Fitting a nanobody to a charged helical surface

A surface crowded with lysine, arginine and glutamate is an awkward thing to bind. Its charged groups are comfortable in water, and a binder that covers them has to replace the interactions they lose. Yet each charge sits on a flexible hydrocarbon stalk, so the same residue offers both a polar tip and a greasy flank. That was the problem posed by a mostly helical site on a J domain-containing protein from unclassified Candidatus Omnitrophota.

Target sequence: MKFEDINRARKILGLGETATLEEIKNAYYNLVKKFHPDKCQDRSKKECEQKLKEINWAFEIIKDYIYSYRISFSQKAFQANFTDTDKIMREHMERFFNGWWADI

Starting nanobody (VHH, 120 residues): QVQLQESGGGLVQPGGSLRLSCTASESISSLFSVGWYRQISGKERELVARIFVVIGEADYSDSVKGRFTITRDNTKNTVYLQMNSLKRGDTAVYYCNALLLEADSFEDIWGQGTQVTVSS

Computed backbone of the complex, before any changes:
Amino acid sequence: MKFEDINRARKILGLGETATLEEIKNAYYNLVKKFHPDKCQDRSKKECEQKLKEINWAFEIIKDYIYSYRISFSQKAFQANFTDTDKIMREHMERFFNGWWADI
Amino acid sequence: QVQLQESGGGLVQPGGSLRLSCTASESISSLFSVGWYRQISGKERELVARIFVVIGEADYSDSVKGRFTITRDNTKNTVYLQMNSLKRGDTAVYYCNALLLEADSFEDIWGQGTQVTVSS
């Protein structure tokens, strides 16, 4: 597994340098639908078939990358990965302090 | 914009060989496909051979299979068409063609063409 392949695969799928699994899946589905032989416009069937092969190759590369990736379950990694940690905390504290608990 | 520069055309006898070169102004690794079309006098432009860059597959017209070979040199951004066992029917203007790698669309880029003449 080489970085060059991963970087090329993400570009083929139209992904930025980061993406959620849902974004990756949606990008793949949208491209497969677009280049399906039944919906292939403006080009020959051969070109759309080859584009689908390219998209499938890219998806397999990204899938292999994901399954090899060590997912951290630490609090630090969770907070770093979910940028709305301060928003979540403020909303939780607001309910606690501004609700009926605050009269105590 | 990507630009293509062709070379290597000329006059050759039947049964002879010729090698065409097409150099791209940008990396060919960024293209969807690159290859060669030809226009025989009085006919429409037709596919000769092309490489689908990421997959690495070559696509040849039936009329040239076994006689022509398309290869690439990524370090020189160059695609070669080796033409062996040339026939008088191979006389044409040969055009380099590239398709841009776009998520939404295909965009053709064409070279200016090079004449190949097979004659005794």

Residues are numbered sequentially along each chain, not by an antibody scheme. All structures and outcomes described here came from computation, and none was measured in an experiment.

The starting nanobody used all three binding loops. In CDR1, S29 made a backbone hydrogen bond to target R8, and F32 lay against target E47, Q50, K51 and E54. In CDR2, R50 and E57 formed salt bridges with target E47 and K53 respectively, while F52, V54 and I55 supplied nonpolar contacts. In CDR3, L99 and F106 leaned on target R43, D108 paired with that arginine, and D104 paired with target K34. Each variant made one substitution in the incumbent, meaning the best nanobody so far, and was ranked against it.

F52→L, in CDR2, ranked lower than the starting design. The phenylalanine had rested against target K46 and Q50, whereas the leucine variant could not be placed on the target reliably. Leucine is still hydrophobic, so the loss may have been one of shape, since a flat ring gives long side chains a broader face to lie along.

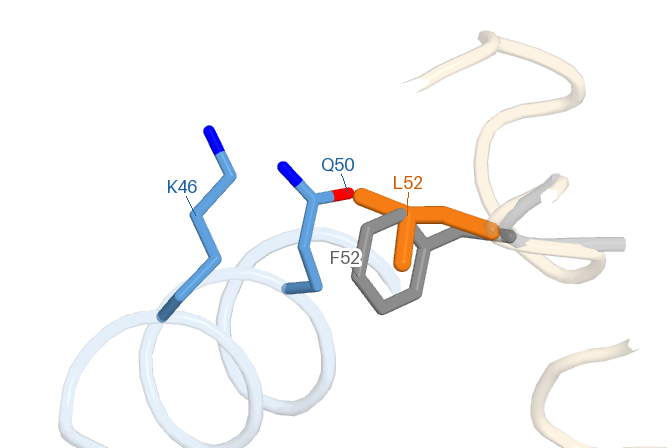
F52→L laid onto the earlier design's pose beside target K46 and Q50, with the old side chain in gray, the new one in orange and target residues in blue. In every panel, a dashed line is a polar contact in that particular model; the text follows the consensus of the predictions, so the two can differ.

With L101→W, in CDR3, the design ranked far higher. The leucine had only grazed target K51 and E54, but tryptophan settled against K34, F35 and K51. Its large indole ring probably filled space that leucine could not, in a spot where an aromatic ring and lysine stalks made suitable neighbours. This variant became the incumbent.

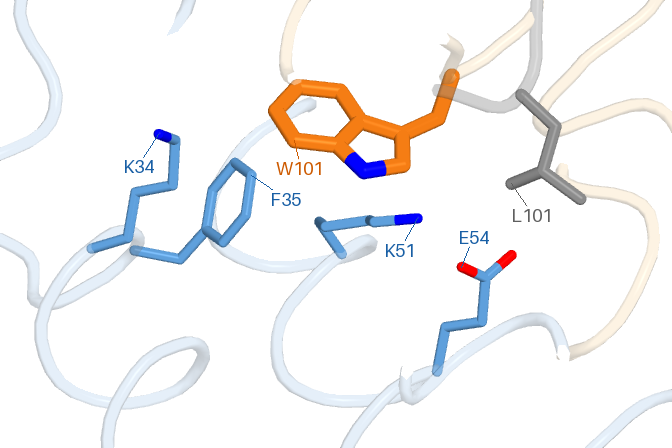
L101→W with target K34, F35, K51 and E54.

F106→S, further along CDR3, ranked lower. Phenylalanine had covered target F35, R43 and K51, and the small, polar serine kept only a faint touch on K51. Binder L99 also lost contact with target R43, which now lay near the like charge of binder R50. The ring seemed both to supply surface and to help hold that target arginine in place.

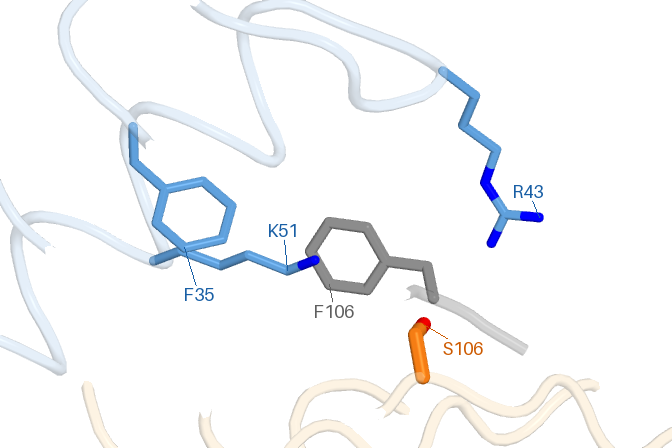
F106→S with target F35, R43 and K51.

F52→Y left the ranking about where it was. Tyrosine met target K46 and Q50 just as phenylalanine had, suggesting that the ring mattered more than the added hydroxyl. Elsewhere, binder D59 gained a salt bridge to target K46 and binder V54 reached target R8, while binder F32 slipped off target E47. The incumbent kept F52.

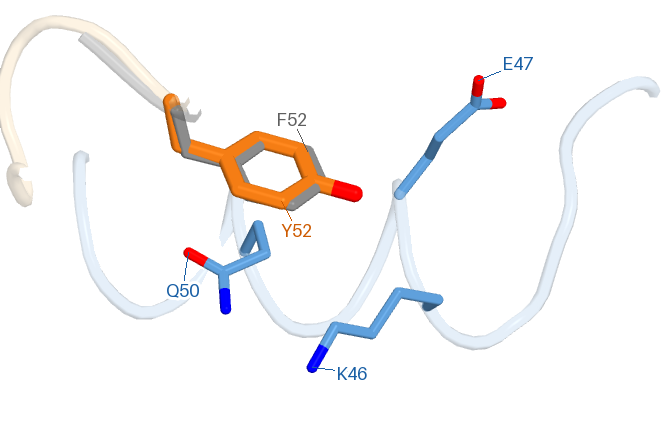
F52→Y with target K46, E47 and Q50.

The CDR3 variant L99→Y ranked lower. Tyrosine preserved leucine's contact with target R43 and added both packing and a hydrogen bond with K51. Its neighbours shifted, however. Although binder W101 gained contacts, F106 came away from target F35 and R43, F32 left target E47, and R50 ended up near the positive target R43. The larger side chain may have disturbed more than it contributed.

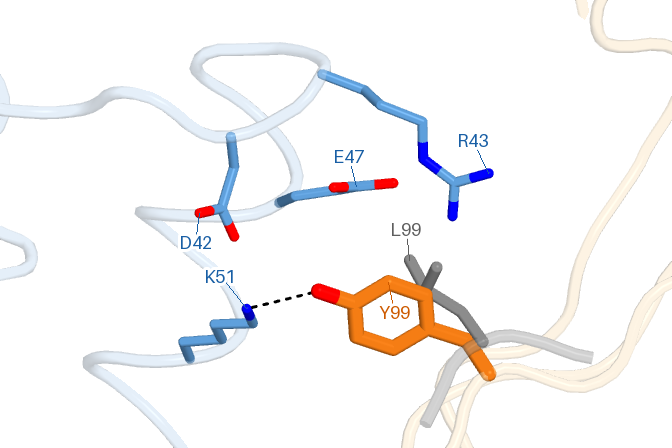
L99→Y with target D42, R43, E47 and K51.

D59→W, in CDR2, sent the design far lower in the ranking. The aspartate had only brushed target K46, and the tryptophan variant gave no dependable model of the complex. So slight a contact did not explain so large a drop, though losing a negative charge near lysine or crowding the loop could have contributed.

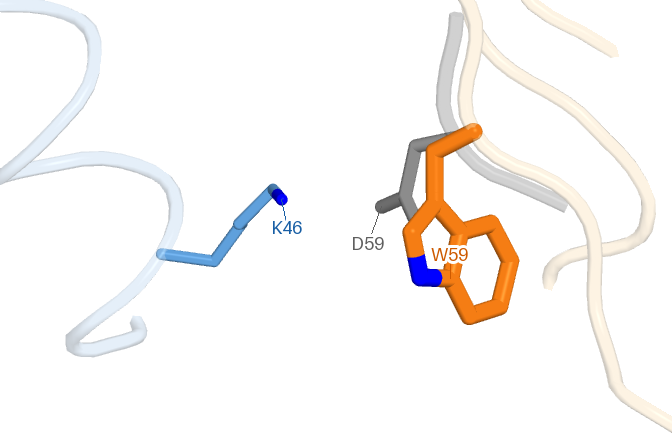
D59→W laid onto the earlier design's pose beside target K46.

R50→I, also in CDR2, ranked far lower. Arginine had formed a salt bridge with target E47, and with isoleucine the nanobody's position became uncertain. A short, branched hydrocarbon offers a carboxylate neither charge nor hydrogen bonds, so the glutamate was probably left without a suitable partner.

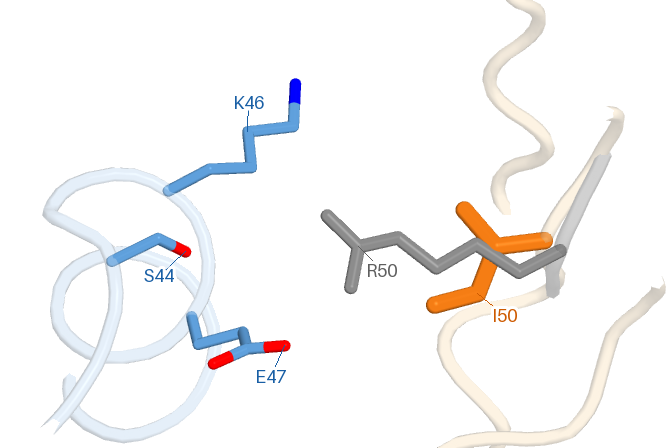
R50→I laid onto the earlier design's pose beside target S44, K46 and E47.

The CDR2 substitution V54→M ranked lower. Valine had nestled against target I12, E54 and W57, and methionine kept all of these while extending to R8. The contacts therefore did not account for the result. One possibility is that fixing a flexible methionine in place cost more than its reach returned.

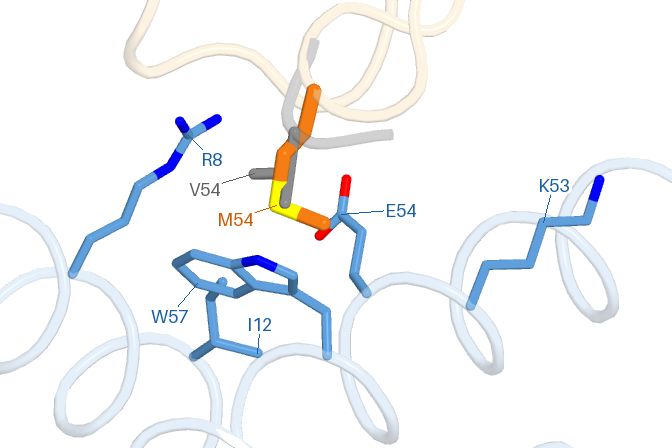
V54→M with target R8, I12, K53, E54 and W57.

In CDR1, S29→Q ranked about level with the incumbent and was not kept. Serine's backbone hydrogen bond to target R8 gave way to a glancing contact from glutamine. That particular bond apparently carried little of the interface.

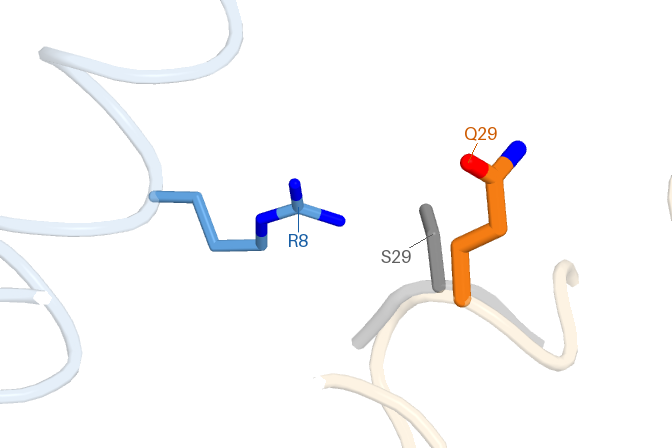
S29→Q with target R8.

F32→K, in the same loop, ranked far lower. The ring had lain among target E47, Q50, K51 and E54, spanning successive turns of a helix, and no trustworthy arrangement emerged for the lysine variant. Nearby glutamates might seem to invite a positive charge, but the position more likely depended on a broad nonpolar face against their stalks.

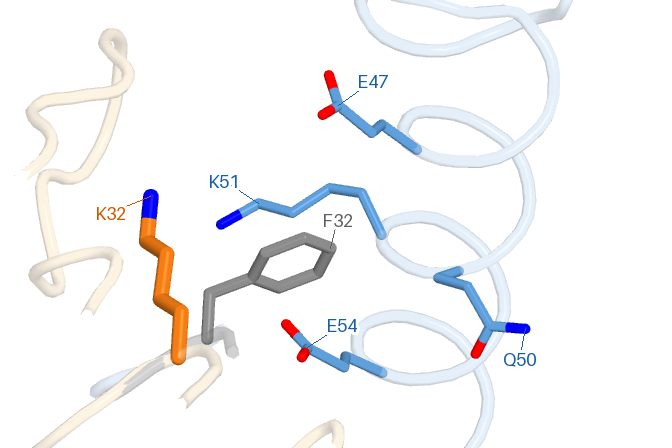
F32→K with target E47, Q50, K51 and E54.

The variant carrying R50→Y ranked far lower. It gave up the arginine that paired with target E47, and its placement was unreliable. Tyrosine can donate a hydrogen bond, but a neutral hydroxyl on a rigid ring appeared to be a poor stand-in for a flexible, charged side chain.

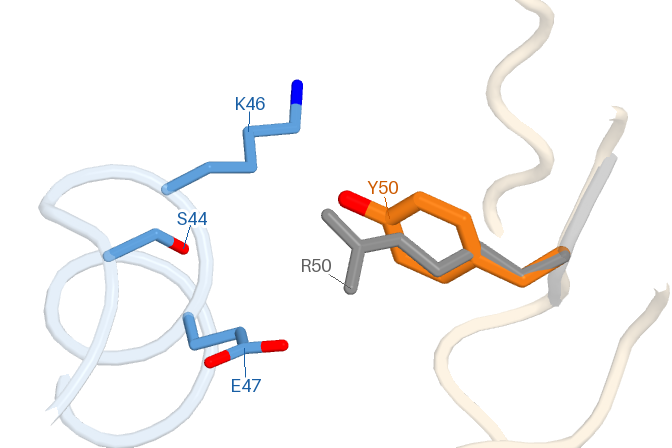
R50→Y laid onto the earlier design's pose beside target S44, K46 and E47.

R50→F likewise ranked far lower, again without a well-defined complex. Aliphatic, aromatic and hydroxyl-bearing replacements had now fared alike. The simplest reading was that they shared one defect, the missing salt bridge to target E47.

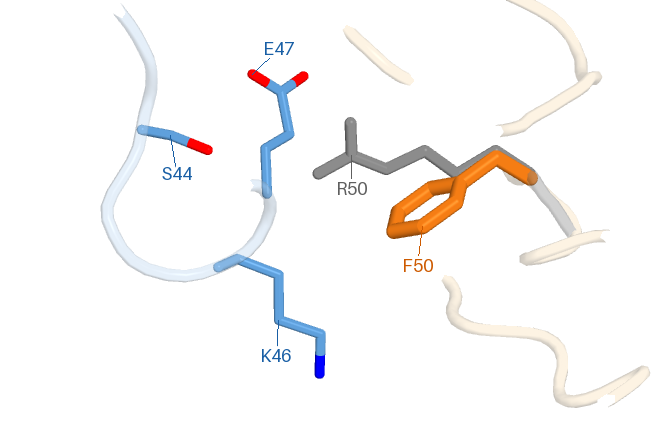
R50→F laid onto the earlier design's pose beside target S44, K46 and E47.

With F52→H, the design ranked far lower. Histidine stayed against target Q50 but no longer covered K46. Binder D59 gained a salt bridge to that lysine and binder F32 lost target E47, but both shifts had also accompanied the harmless tyrosine. That pointed to the smaller, more polar ring as the likely cause.

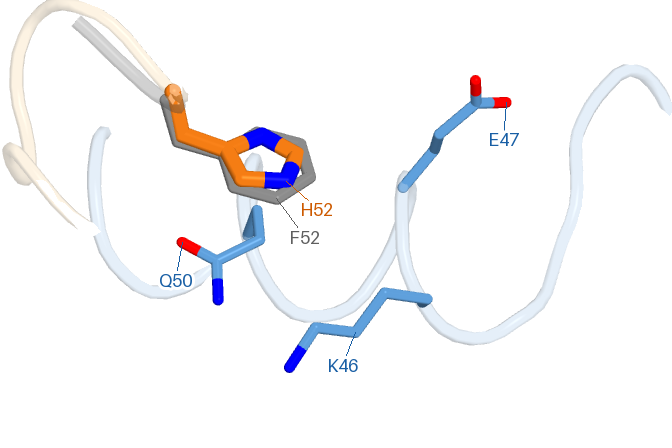
F52→H with target K46, E47 and Q50.

F32→R ranked far lower than the incumbent. In place of phenylalanine's fit against target E47, Q50, K51 and E54, there was no convincing binding geometry. Even arginine's flat tip did not seem able to replace a nonpolar ring, and like lysine it may have been repelled by target K51.

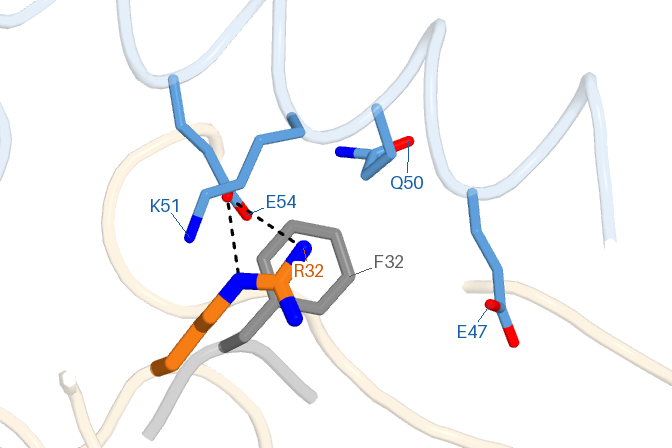
F32→R with target E47, Q50, K51 and E54.

S29→D made no real difference to the ranking. Aspartate retained the backbone hydrogen bond to target R8 and added packing and a salt bridge, while binder V54 also reached that arginine. The new charge pair may only have repaid the cost of shedding water. S29 stayed.

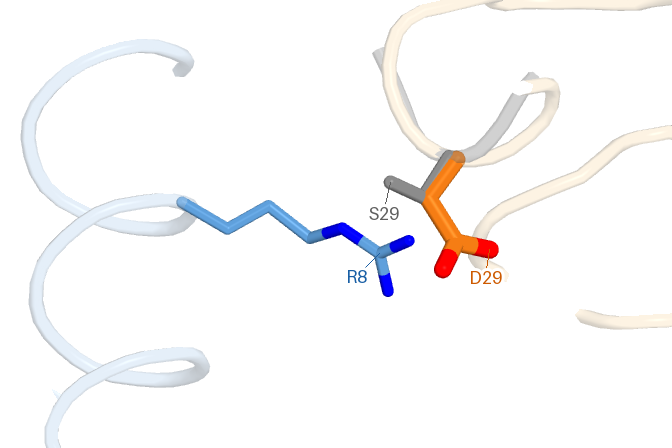
S29→D with target R8.

F106→Y ranked far higher. Phenylalanine had contacted target F35, R43 and K51, whereas tyrosine lay against the target loop at D42 and R43 and formed a hydrogen bond with D42. Binder W101 gained contacts with target R43 and E47, and binder V54 with target R8. The hydroxyl plausibly anchored the ring to the loop and let the tryptophan settle more fully. This variant, carrying both W101 and Y106, became the incumbent.

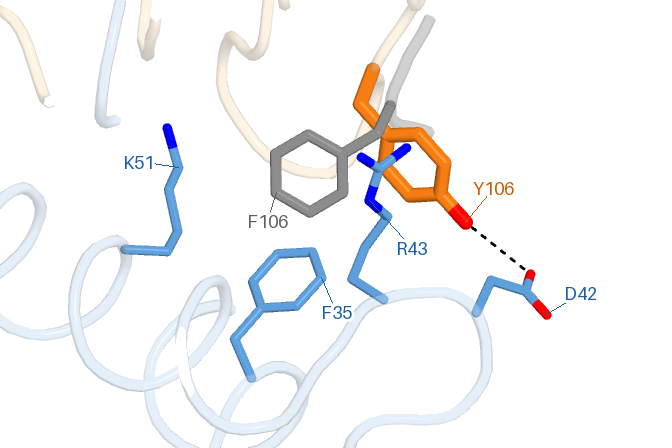
F106→Y with target F35, D42, R43 and K51.

W101→G ranked lower than that new incumbent. Tryptophan had spanned target F35, R43, E47 and K51, with a backbone hydrogen bond to K51, while glycine scarcely reached the lysine. Binder Y106 picked up contact with target K51, and binder D104 gained a backbone hydrogen bond to target K34, but these adjustments apparently could not replace the indole.

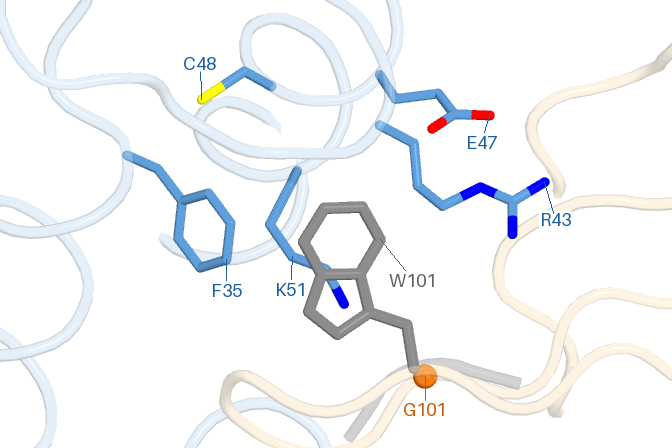
W101→G with target F35, R43, E47, C48 and K51.

After S30→E, in CDR1, the ranking was essentially unchanged. Glutamate kept serine's backbone hydrogen bond to target R8 and added a salt bridge to K11, while binder V54 lost its contact with target R8. Any benefit from the new pair was presumably small or offset, and the substitution was not carried forward.

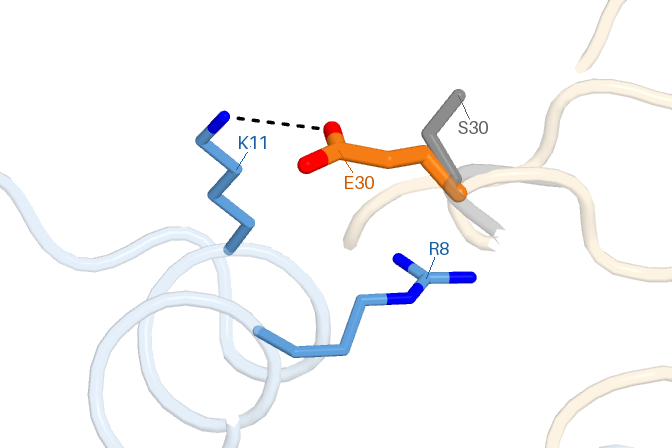
S30→E with target R8 and K11.

S30→D also ranked about the same, leaving the incumbent in place. The shorter acid preserved the backbone hydrogen bond to target R8 without forming a salt bridge. Serine, glutamate and aspartate thus behaved alike, as might be expected where the main chain makes the shared contact.

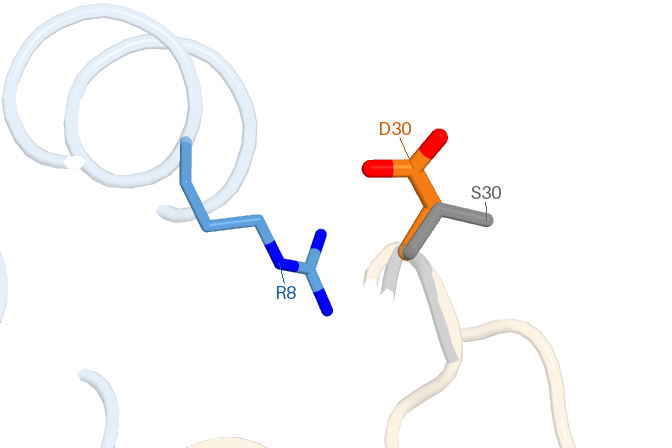
S30→D with target R8.

The best design overall was the starting nanobody with L101→W and F106→Y, both in CDR3. It ranked far higher than the start, and its interface was predicted with confidence.

Final sequence: QVQLQESGGGLVQPGGSLRLSCTASESISSLFSVGWYRQISGKERELVARIFVVIGEADYSDSVKGRFTITRDNTKNTVYLQMNSLKRGDTAVYYCNALLWEADSYEDIWGQGTQVTVSS

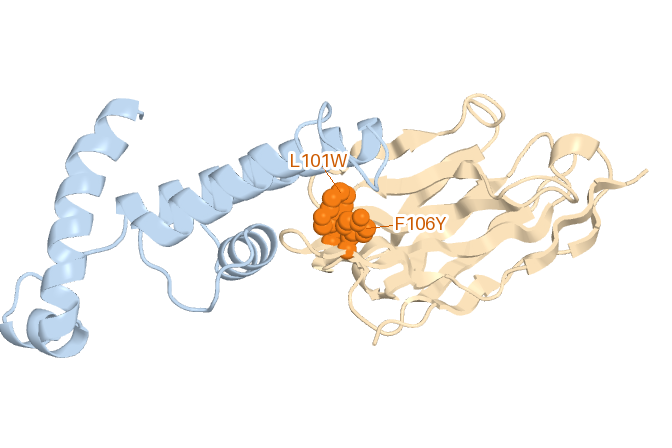
The whole final complex, with the target in pale blue, the binder in pale orange and the side chains of L101→W and F106→Y as orange spheres.

Against this target, the predictions favored aromatic rings laid along the stalks of charged residues, supported by well-placed polar partners. In the binder's CDR3, that meant tryptophan at 101 against target F35, R43, E47 and K51, and tyrosine at 106 with a hydrogen bond to target D42. Along the target helix, they favored phenylalanine at binder position 32, phenylalanine or tyrosine at 52, and arginine at 50 opposite target E47. Binder E57, E102, D104 and D108 paired with target K53, R8, K34 and R43 respectively, although no variant tested their individual worth.

The changes to avoid in the binder, by the same predictions, were a positive charge at 32, an uncharged replacement at 50, smaller side chains at 52, 101 or 106, and the bulkier residues tried at 54, 59 and 99. Positions 29 and 30 tolerated polar substitutions but gained nothing clear from extra salt bridges. For all the charge on this surface, the predicted improvements came from neutral aromatic side chains that fitted among the charges.